# Substitutions in a minibinder against a helical face of an OmpA-like domain

A binder to this site has to cover exposed nonpolar side chains while accommodating the charged and polar groups beside them, which are costly to strip of water without a partner. The target was an OmpA-like domain-containing protein from Burkholderiaceae, and the binder was a 70-residue minibinder that laid its β-strands against the target's helices. All structures and binding effects described here were computed, and none was measured.

Target sequence: MRHFLLANLLALSIFASTPLAYACTISTDMADTLPLNATDIPNKARVRIAEMVLEARNWPNVDIRGIVYAGGYVRERNPSDLAYRRAVALKAYLIQLGISEQNIWVDTRTIKYPDIDNDGRPSLNQIAVTLVPICDGGCERLCSDPRVTPTSRALRQGDVRPNPSTEQP

Starting binder sequence: MIKTYRYRLKPGSAILFDIPNGITLIIVMSDDPNKATVVIQSKKGRVKFDTDVELLDDGDKIVDFEVDLN

Predicted complex (target, then binder):
Amino acid sequence: MRHFLLANLLALSIFASTPLAYACTISTDMADTLPLNATDIPNKARVRIAEMVLEARNWPNVDIRGIVYAGGYVRERNPSDLAYRRAVALKAYLIQLGISEQNIWVDTRTIKYPDIDNDGRPSLNQIAVTLVPICDGGCERLCSDPRVTPTSRALRQGDVRPNPSTEQP
Amino acid sequence: MIKTYRYRLKPGSAILFDIPNGITLIIVMSDDPNKATVVIQSKKGRVKFDTDVELLDDGDKIVDFEVDLN
Repeated sequence: MRHFLLANLLALSIFASTPLAYACTISTDMADTLPLNATDIPNKARVRIAEMVLEARNWPNVDIRGIVYAGGYVRERNPSDLAYRRAVALKAYLIQLGISEQNIWVDTRTIKYPDIDNDGRPSLNQIAVTLVPICDGGCERLCSDPRVTPTSRALRQGDVRPNPSTEQP
Repeated sequence: MIKTYRYRLKPGSAILFDIPNGITLIIVMSDDPNKATVVIQSKKGRVKFDTDVELLDDGDKIVDFEVDLN
């Protein structure tokens, strides 16, 4: 009696964990919709922006870039003037919260159509603020810091030699 | 340890304070003339609460609150 000694070939798939060079995004962001023709920053937005500044202050050894987005909707009175006045209010507020004026960028726009939010409802988002770290040569040091939670991670292809390692989140 | 803080603030302002032991406070004046929001960041995390304010005749506000510094 002949046994077929064709043992099942186990394909051993070894996935090497490799330390990869990281590109990541570090930011904290908000957007809010204002009543038509209003230029005052709503209290909920002021509180959210304060929380964002506290979060950004946890980024070790970097200055903070503030990016102010302000818009005027075409159906508002004087949309360009509203965008400007909203931007001035947001910039002044960031300065009160300790963001250096030279580190604040302003971007104004005219809004022609509402955005659609996650619930499928129209949203104007006449104000938005983004805080990002100012990093020399990129923010790779912060991407690896356990005190920092990145907004996104990306792996650079071809930048790695395989190495068994423990990656940390 | 509970510490009490008392500040006199201009209307519509926000104020950031760094205090010892890595604690940062932000006081945000509310649209409600009788309220302010306090945001506190510490080693324990971030805490946010509304507190009553005393409105003075000149429009300034007195904000009193307590913080557990443990």

Each variant made one substitution in the running best, which was initially the starting design.

## Strands 2 to 4 and the loop after strand 3

Next to the running best, the variant with T to I at position 37 was predicted to bind the target worse. On strand 4, T37 had rested against target V47. Isoleucine keeps the branched shape but is larger and lacks the hydroxyl. The variant could not be placed reliably on the target, so the cause remained unclear.

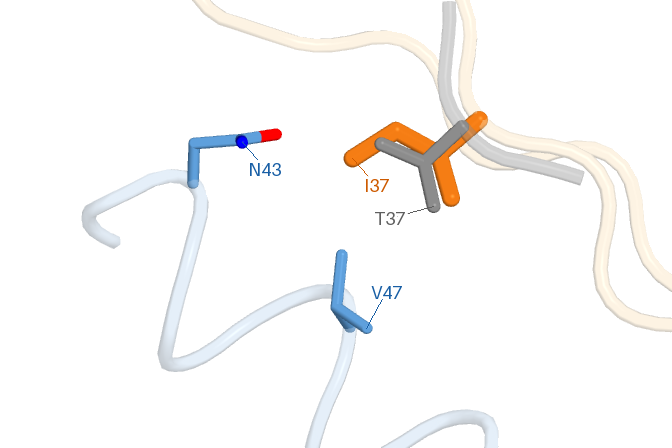
T to I at binder position 37 near target N43 and V47, with the old side chain gray, the new one orange and target residues blue. Here and below, any dashes link polar atoms that lie close in one sampled model; the text counts only contacts that most of the models share.

Upon substitution of I to V at position 27, the complex was predicted to form about as readily. Neither residue made a lasting target contact from this strand 3 position, which probably explained why losing a methyl group mattered little.

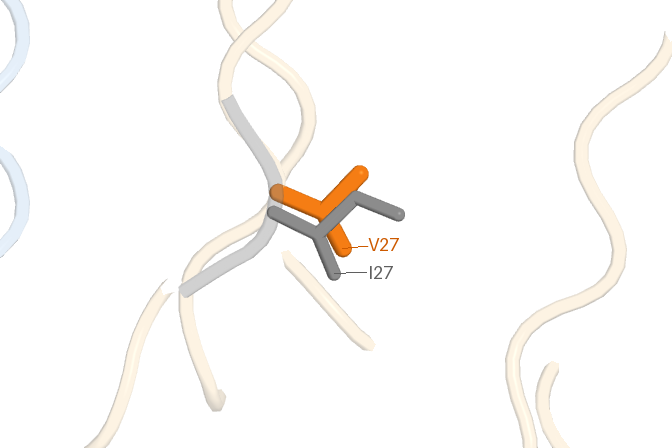
I to V at binder position 27, with no target residue close enough to draw.

Following L to W at position 16, the target was expected to be bound worse than by the running best. L16, on strand 2, had packed against target R57, whereas the tryptophan variant gave no dependable arrangement. The indole ring may have been too bulky for that space.

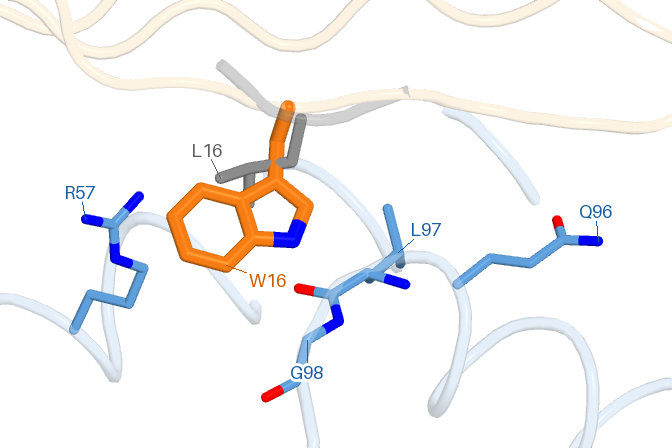
L to W at binder position 16, with target R57, Q96 and L97.

Where Q to N was made at position 41, predicted affinity was roughly preserved. Q41, on strand 4, had touched target L54 and hydrogen-bonded to its backbone and to target N58. The shorter asparagine kept only the packing, and binder K48 lost contact with target V47. The two hydrogen bonds therefore seemed to contribute little net benefit.

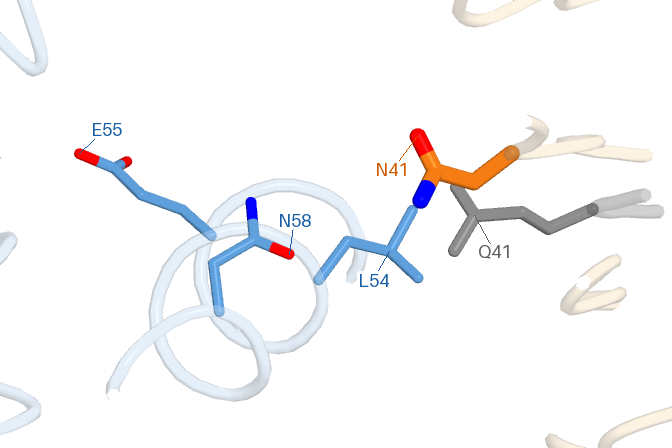
Q to N at binder position 41, with target L54, E55 and N58.

According to the prediction, the variant with D to E at position 31 bound much like the running best. In the loop, D31 had leaned on target N43, which glutamate only grazed. With the charge retained, the looser contact was apparently tolerated.

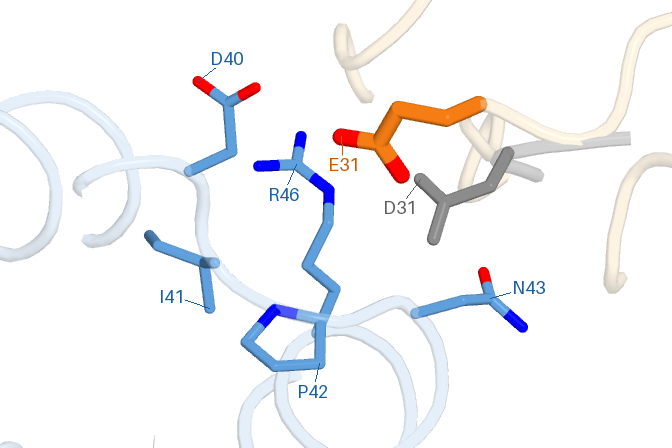
D to E at binder position 31, with target P42, N43 and R46.

## Strand 2 opposite target R57

For D to Y at position 18, the prediction was weaker binding. D18 had formed a salt bridge with target R57, and the tyrosine variant had no reliably modelled binding mode. A neutral ring cannot supply that charge pairing, which was a plausible reason for the loss.

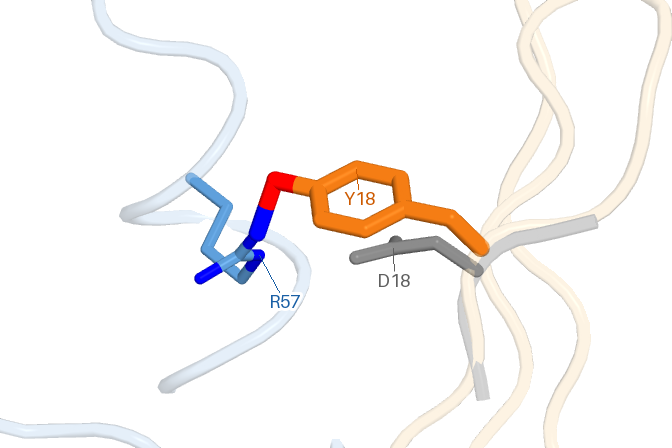
D to Y at binder position 18, with target R57.

Next to the running best, the variant with D to E at position 18 was predicted to bind about equally well. Glutamate kept the salt bridge and also packed against target R57, while binder R46 lost contact with target L54. Negative charge appeared to matter more than side-chain length. The starting design remained the running best.

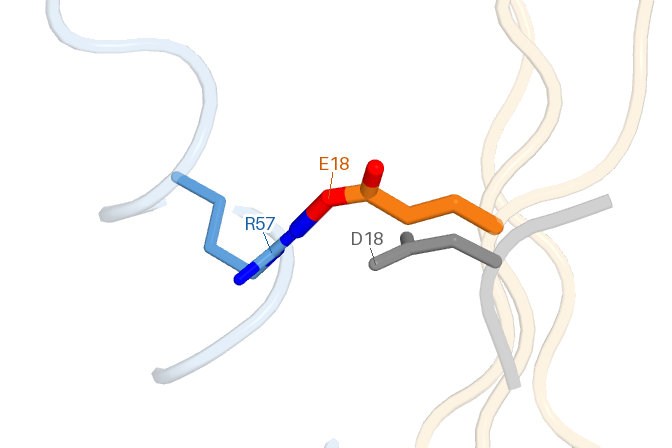
D to E at binder position 18, with target R57.

## Strands 4 and 7

Upon substitution of V to L at position 39, the complex was predicted to form far more readily. From strand 4, valine had touched only target L54, whereas leucine reached both L54 and E51. Its extra length probably filled space against the helix, where even a glutamate offers nonpolar methylene groups. The gain came although binder K48 stopped packing against target V47 and E51. L39 was carried forward.

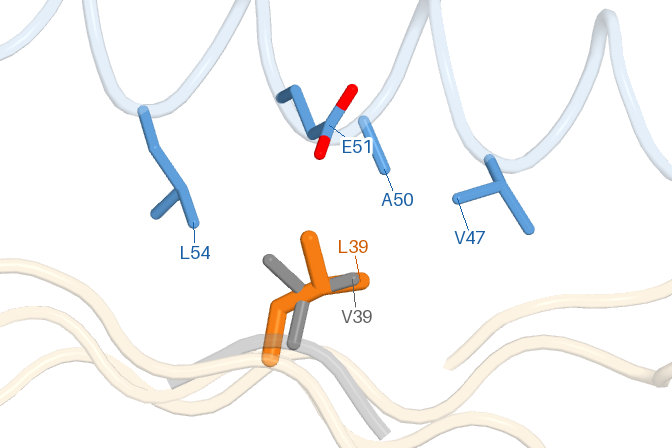
V to L at binder position 39, with target V47, A50, E51 and L54.

Following F to V at position 65, the target was expected to be bound better than by the running best. Neither residue, on strand 7, held a steady contact with the target. A backbone hydrogen bond between binder M29 and target N43, also seen in the starting design, was regained. An indirect effect through the binder's fold was possible, but the contacts did not establish one. V65 was kept alongside L39.

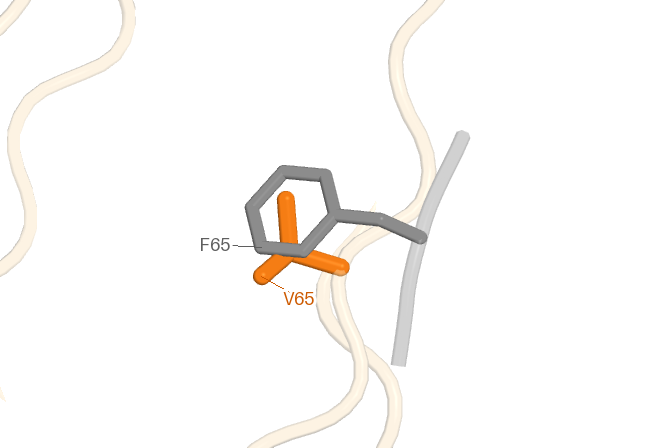
F to V at binder position 65, with no target residue close enough to draw.

Where L to V was made at position 39, predicted affinity fell steeply. Valine retained target L54 but no longer reached E51. Binder R46 shifted from target L54 to E51, binder K48 regained target V47, and the bond between binder M29 and target N43 disappeared. This reversal supported the value of leucine's reach with V65 present, and L39 stayed.

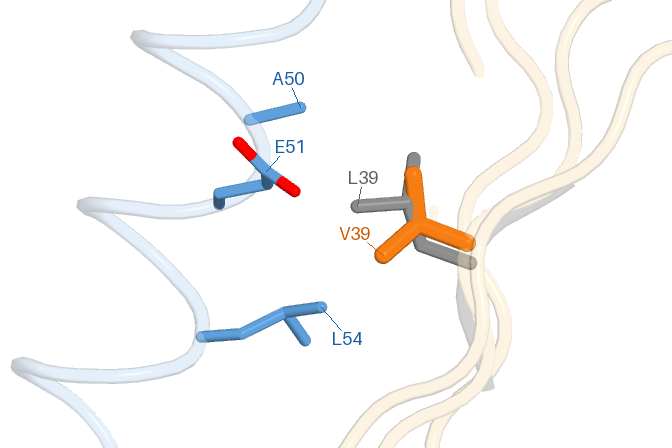
L to V at binder position 39, with target A50, E51 and L54.

## Polar contacts along the target helix

According to the prediction, the variant with Q to F at position 41 bound far worse than the running best. Glutamine had hydrogen-bonded to target N58 and the L54 backbone, and no trustworthy complex emerged with phenylalanine. Because asparagine had earlier shed those bonds without evident cost, the rigid, nonpolar ring was the likelier problem.

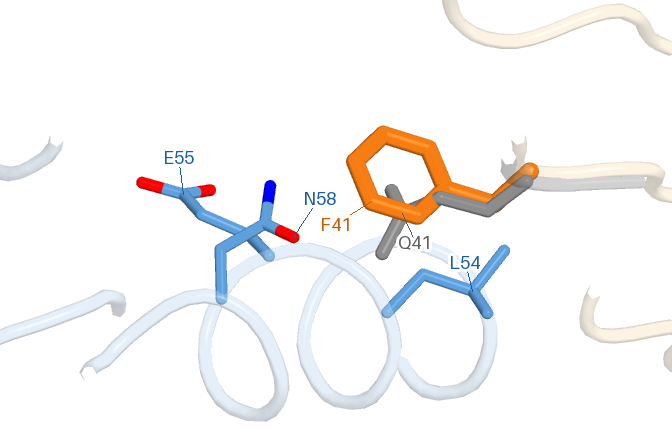
Q to F at binder position 41, with target L54, E55 and N58.

For D to R at position 18, the computed outcome was worse binding. The salt bridge to target R57 gave way to two positive charges close together. Together with the tyrosine and glutamate variants, this suggested a preference for an acidic side chain here.

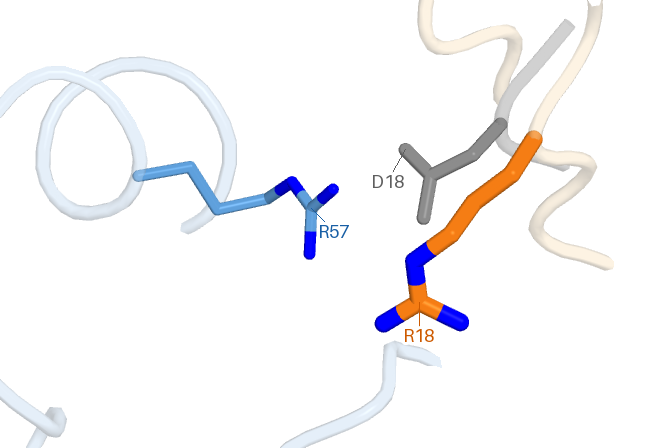
D to R at binder position 18, with target R57.

Next to the running best, the variant with M to D at position 29 was predicted to bind far better. This loop residue exchanged a backbone hydrogen bond with target N43 for one with target R46, and binder V28 lost contact with target V47. A carboxylate near the arginine may have been electrostatically favorable, or aspartate may have reshaped the loop, but D29 itself showed no salt bridge. D29 joined L39 and V65 in the running best.

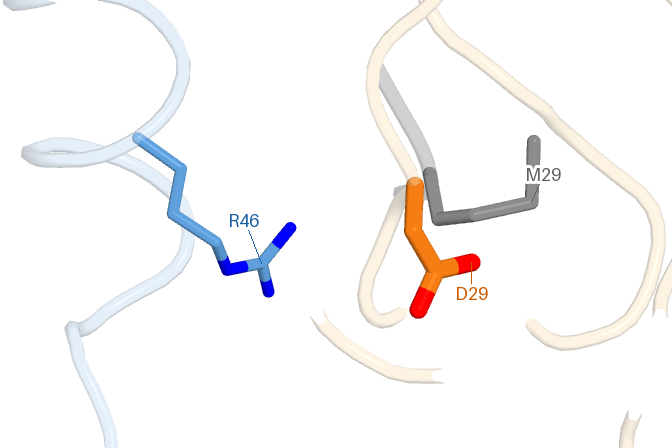
M to D at binder position 29, with target R46.

## The borders of the nonpolar patch

Upon substitution of R to H at binder position 46, the complex was predicted to form about as readily. The strand 5 arginine had lain against target L54, whereas histidine made no persistent target contact. That packing thus appeared dispensable.

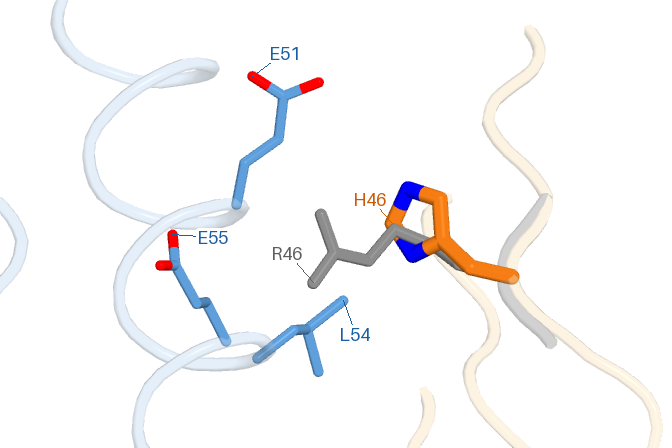
R to H at binder position 46, with target E51, L54 and E55.

Following A to V at position 14, the target was expected to be bound about as well as by the running best. On strand 2, alanine had touched target Y93 and L97 and made a backbone hydrogen bond to Q96. Valine kept these and added packing against Q96. Binder V28 also regained target V47, and binder D29 gained a backbone hydrogen bond to target N43. The added contacts brought no clear advantage, and A14 stayed.

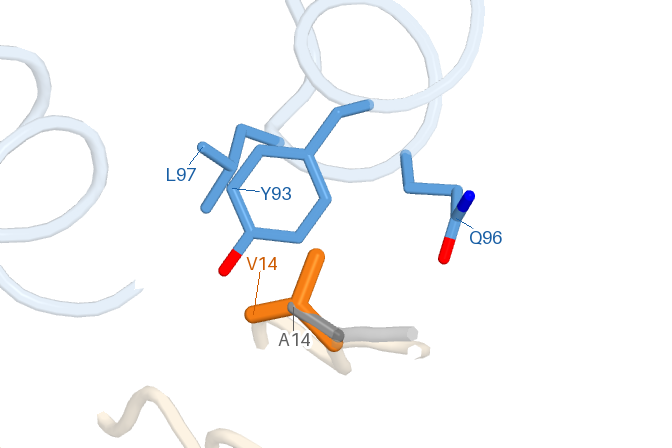
A to V at binder position 14, with target Y93, Q96 and L97.

Where Q to K was made at position 41, modelled affinity was essentially preserved. Lysine kept the packing against target L54 and the hydrogen bond to N58 but lost the bond to the L54 backbone. Binder L39 additionally reached target A50. A flexible chain with a polar tip seemed an adequate stand-in for glutamine.

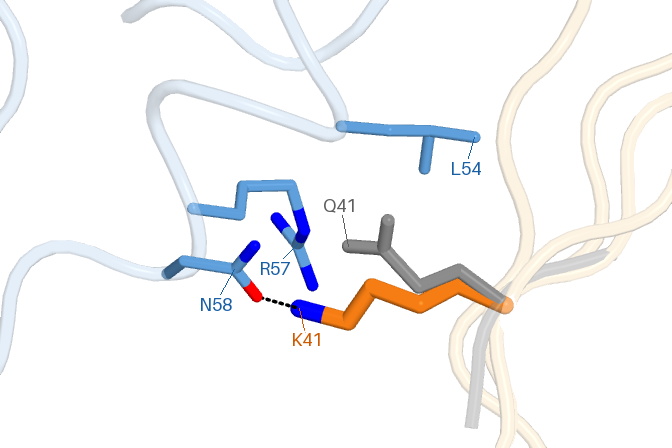
Q to K at binder position 41, with target L54, R57 and N58.

According to the prediction, the variant with Q to R at position 41 bound much as the running best did. Arginine still touched target L54 and bonded to N58, but it also packed against target R57 and bonded to that residue's backbone instead of L54's. Binder L39 again reached target A50. Repulsion between the two arginines may have offset the added packing.

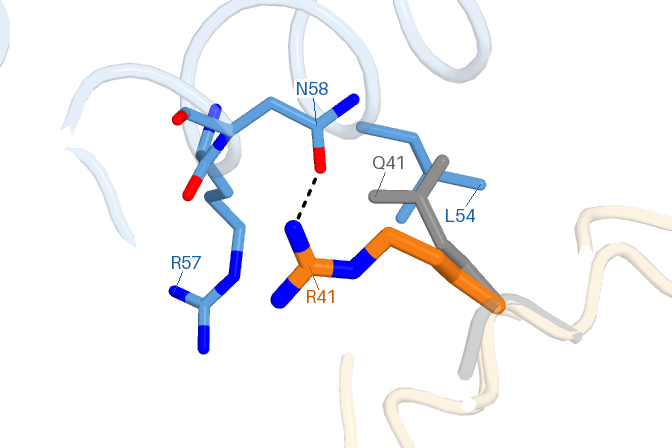
Q to R at binder position 41, with target L54, R57 and N58.

For R to V at binder position 46, the prediction showed no clear difference. Valine touched target L54 as arginine had. Like the histidine variant, this suggested that the position needed neither a long side chain nor a positive charge.

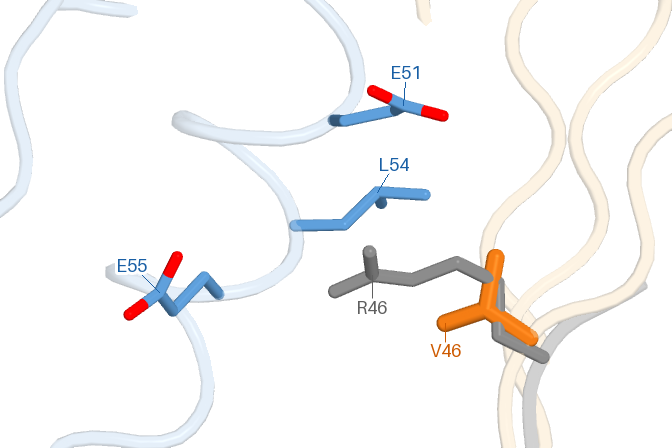
R to V at binder position 46, with target E51, L54 and E55.

## The interface as a whole

The best design overall carried M to D at position 29, V to L at position 39 and F to V at position 65. It was predicted to bind far better than the starting design, with a confidently modelled interface.

Final binder sequence: MIKTYRYRLKPGSAILFDIPNGITLIIVDSDDPNKATVLIQSKKGRVKFDTDVELLDDGDKIVDVEVDLN

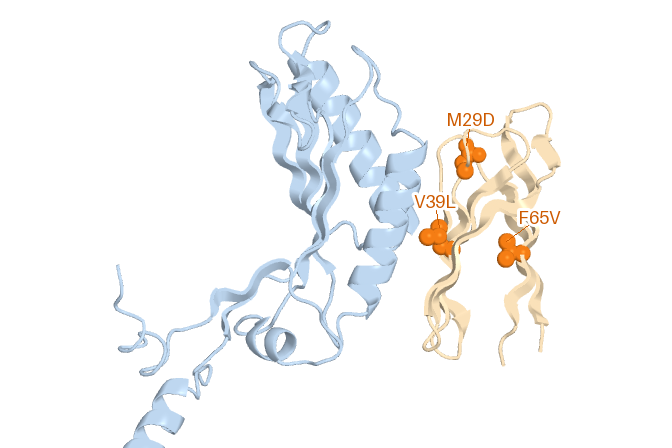
The final complex, with the target pale blue, the binder pale orange and side chains that differ from the start as orange spheres.

The predictions favored a nonpolar center with acidic residues near the target's arginines. Binder L39 covered target E51 and L54 and was strongly preferred to valine. Binder I26, which was never varied, covered target A50, L54 and L97, while binder L16 lay against target R57 and L97. Position 18 favored aspartate or glutamate opposite target R57. Position 29 favored aspartate over methionine near target R46, which also formed a salt bridge with binder D31 in the final model. Away from the contact surface, position 65 favored valine over phenylalanine.

Binder position 41 accepted every polar side chain tried, and positions 14, 27, 31 and 46 tolerated their substitutions without clear gain. The predictions argued against tryptophan at 16, tyrosine or arginine at 18, isoleucine at 37 and, especially, valine at 39 and phenylalanine at 41.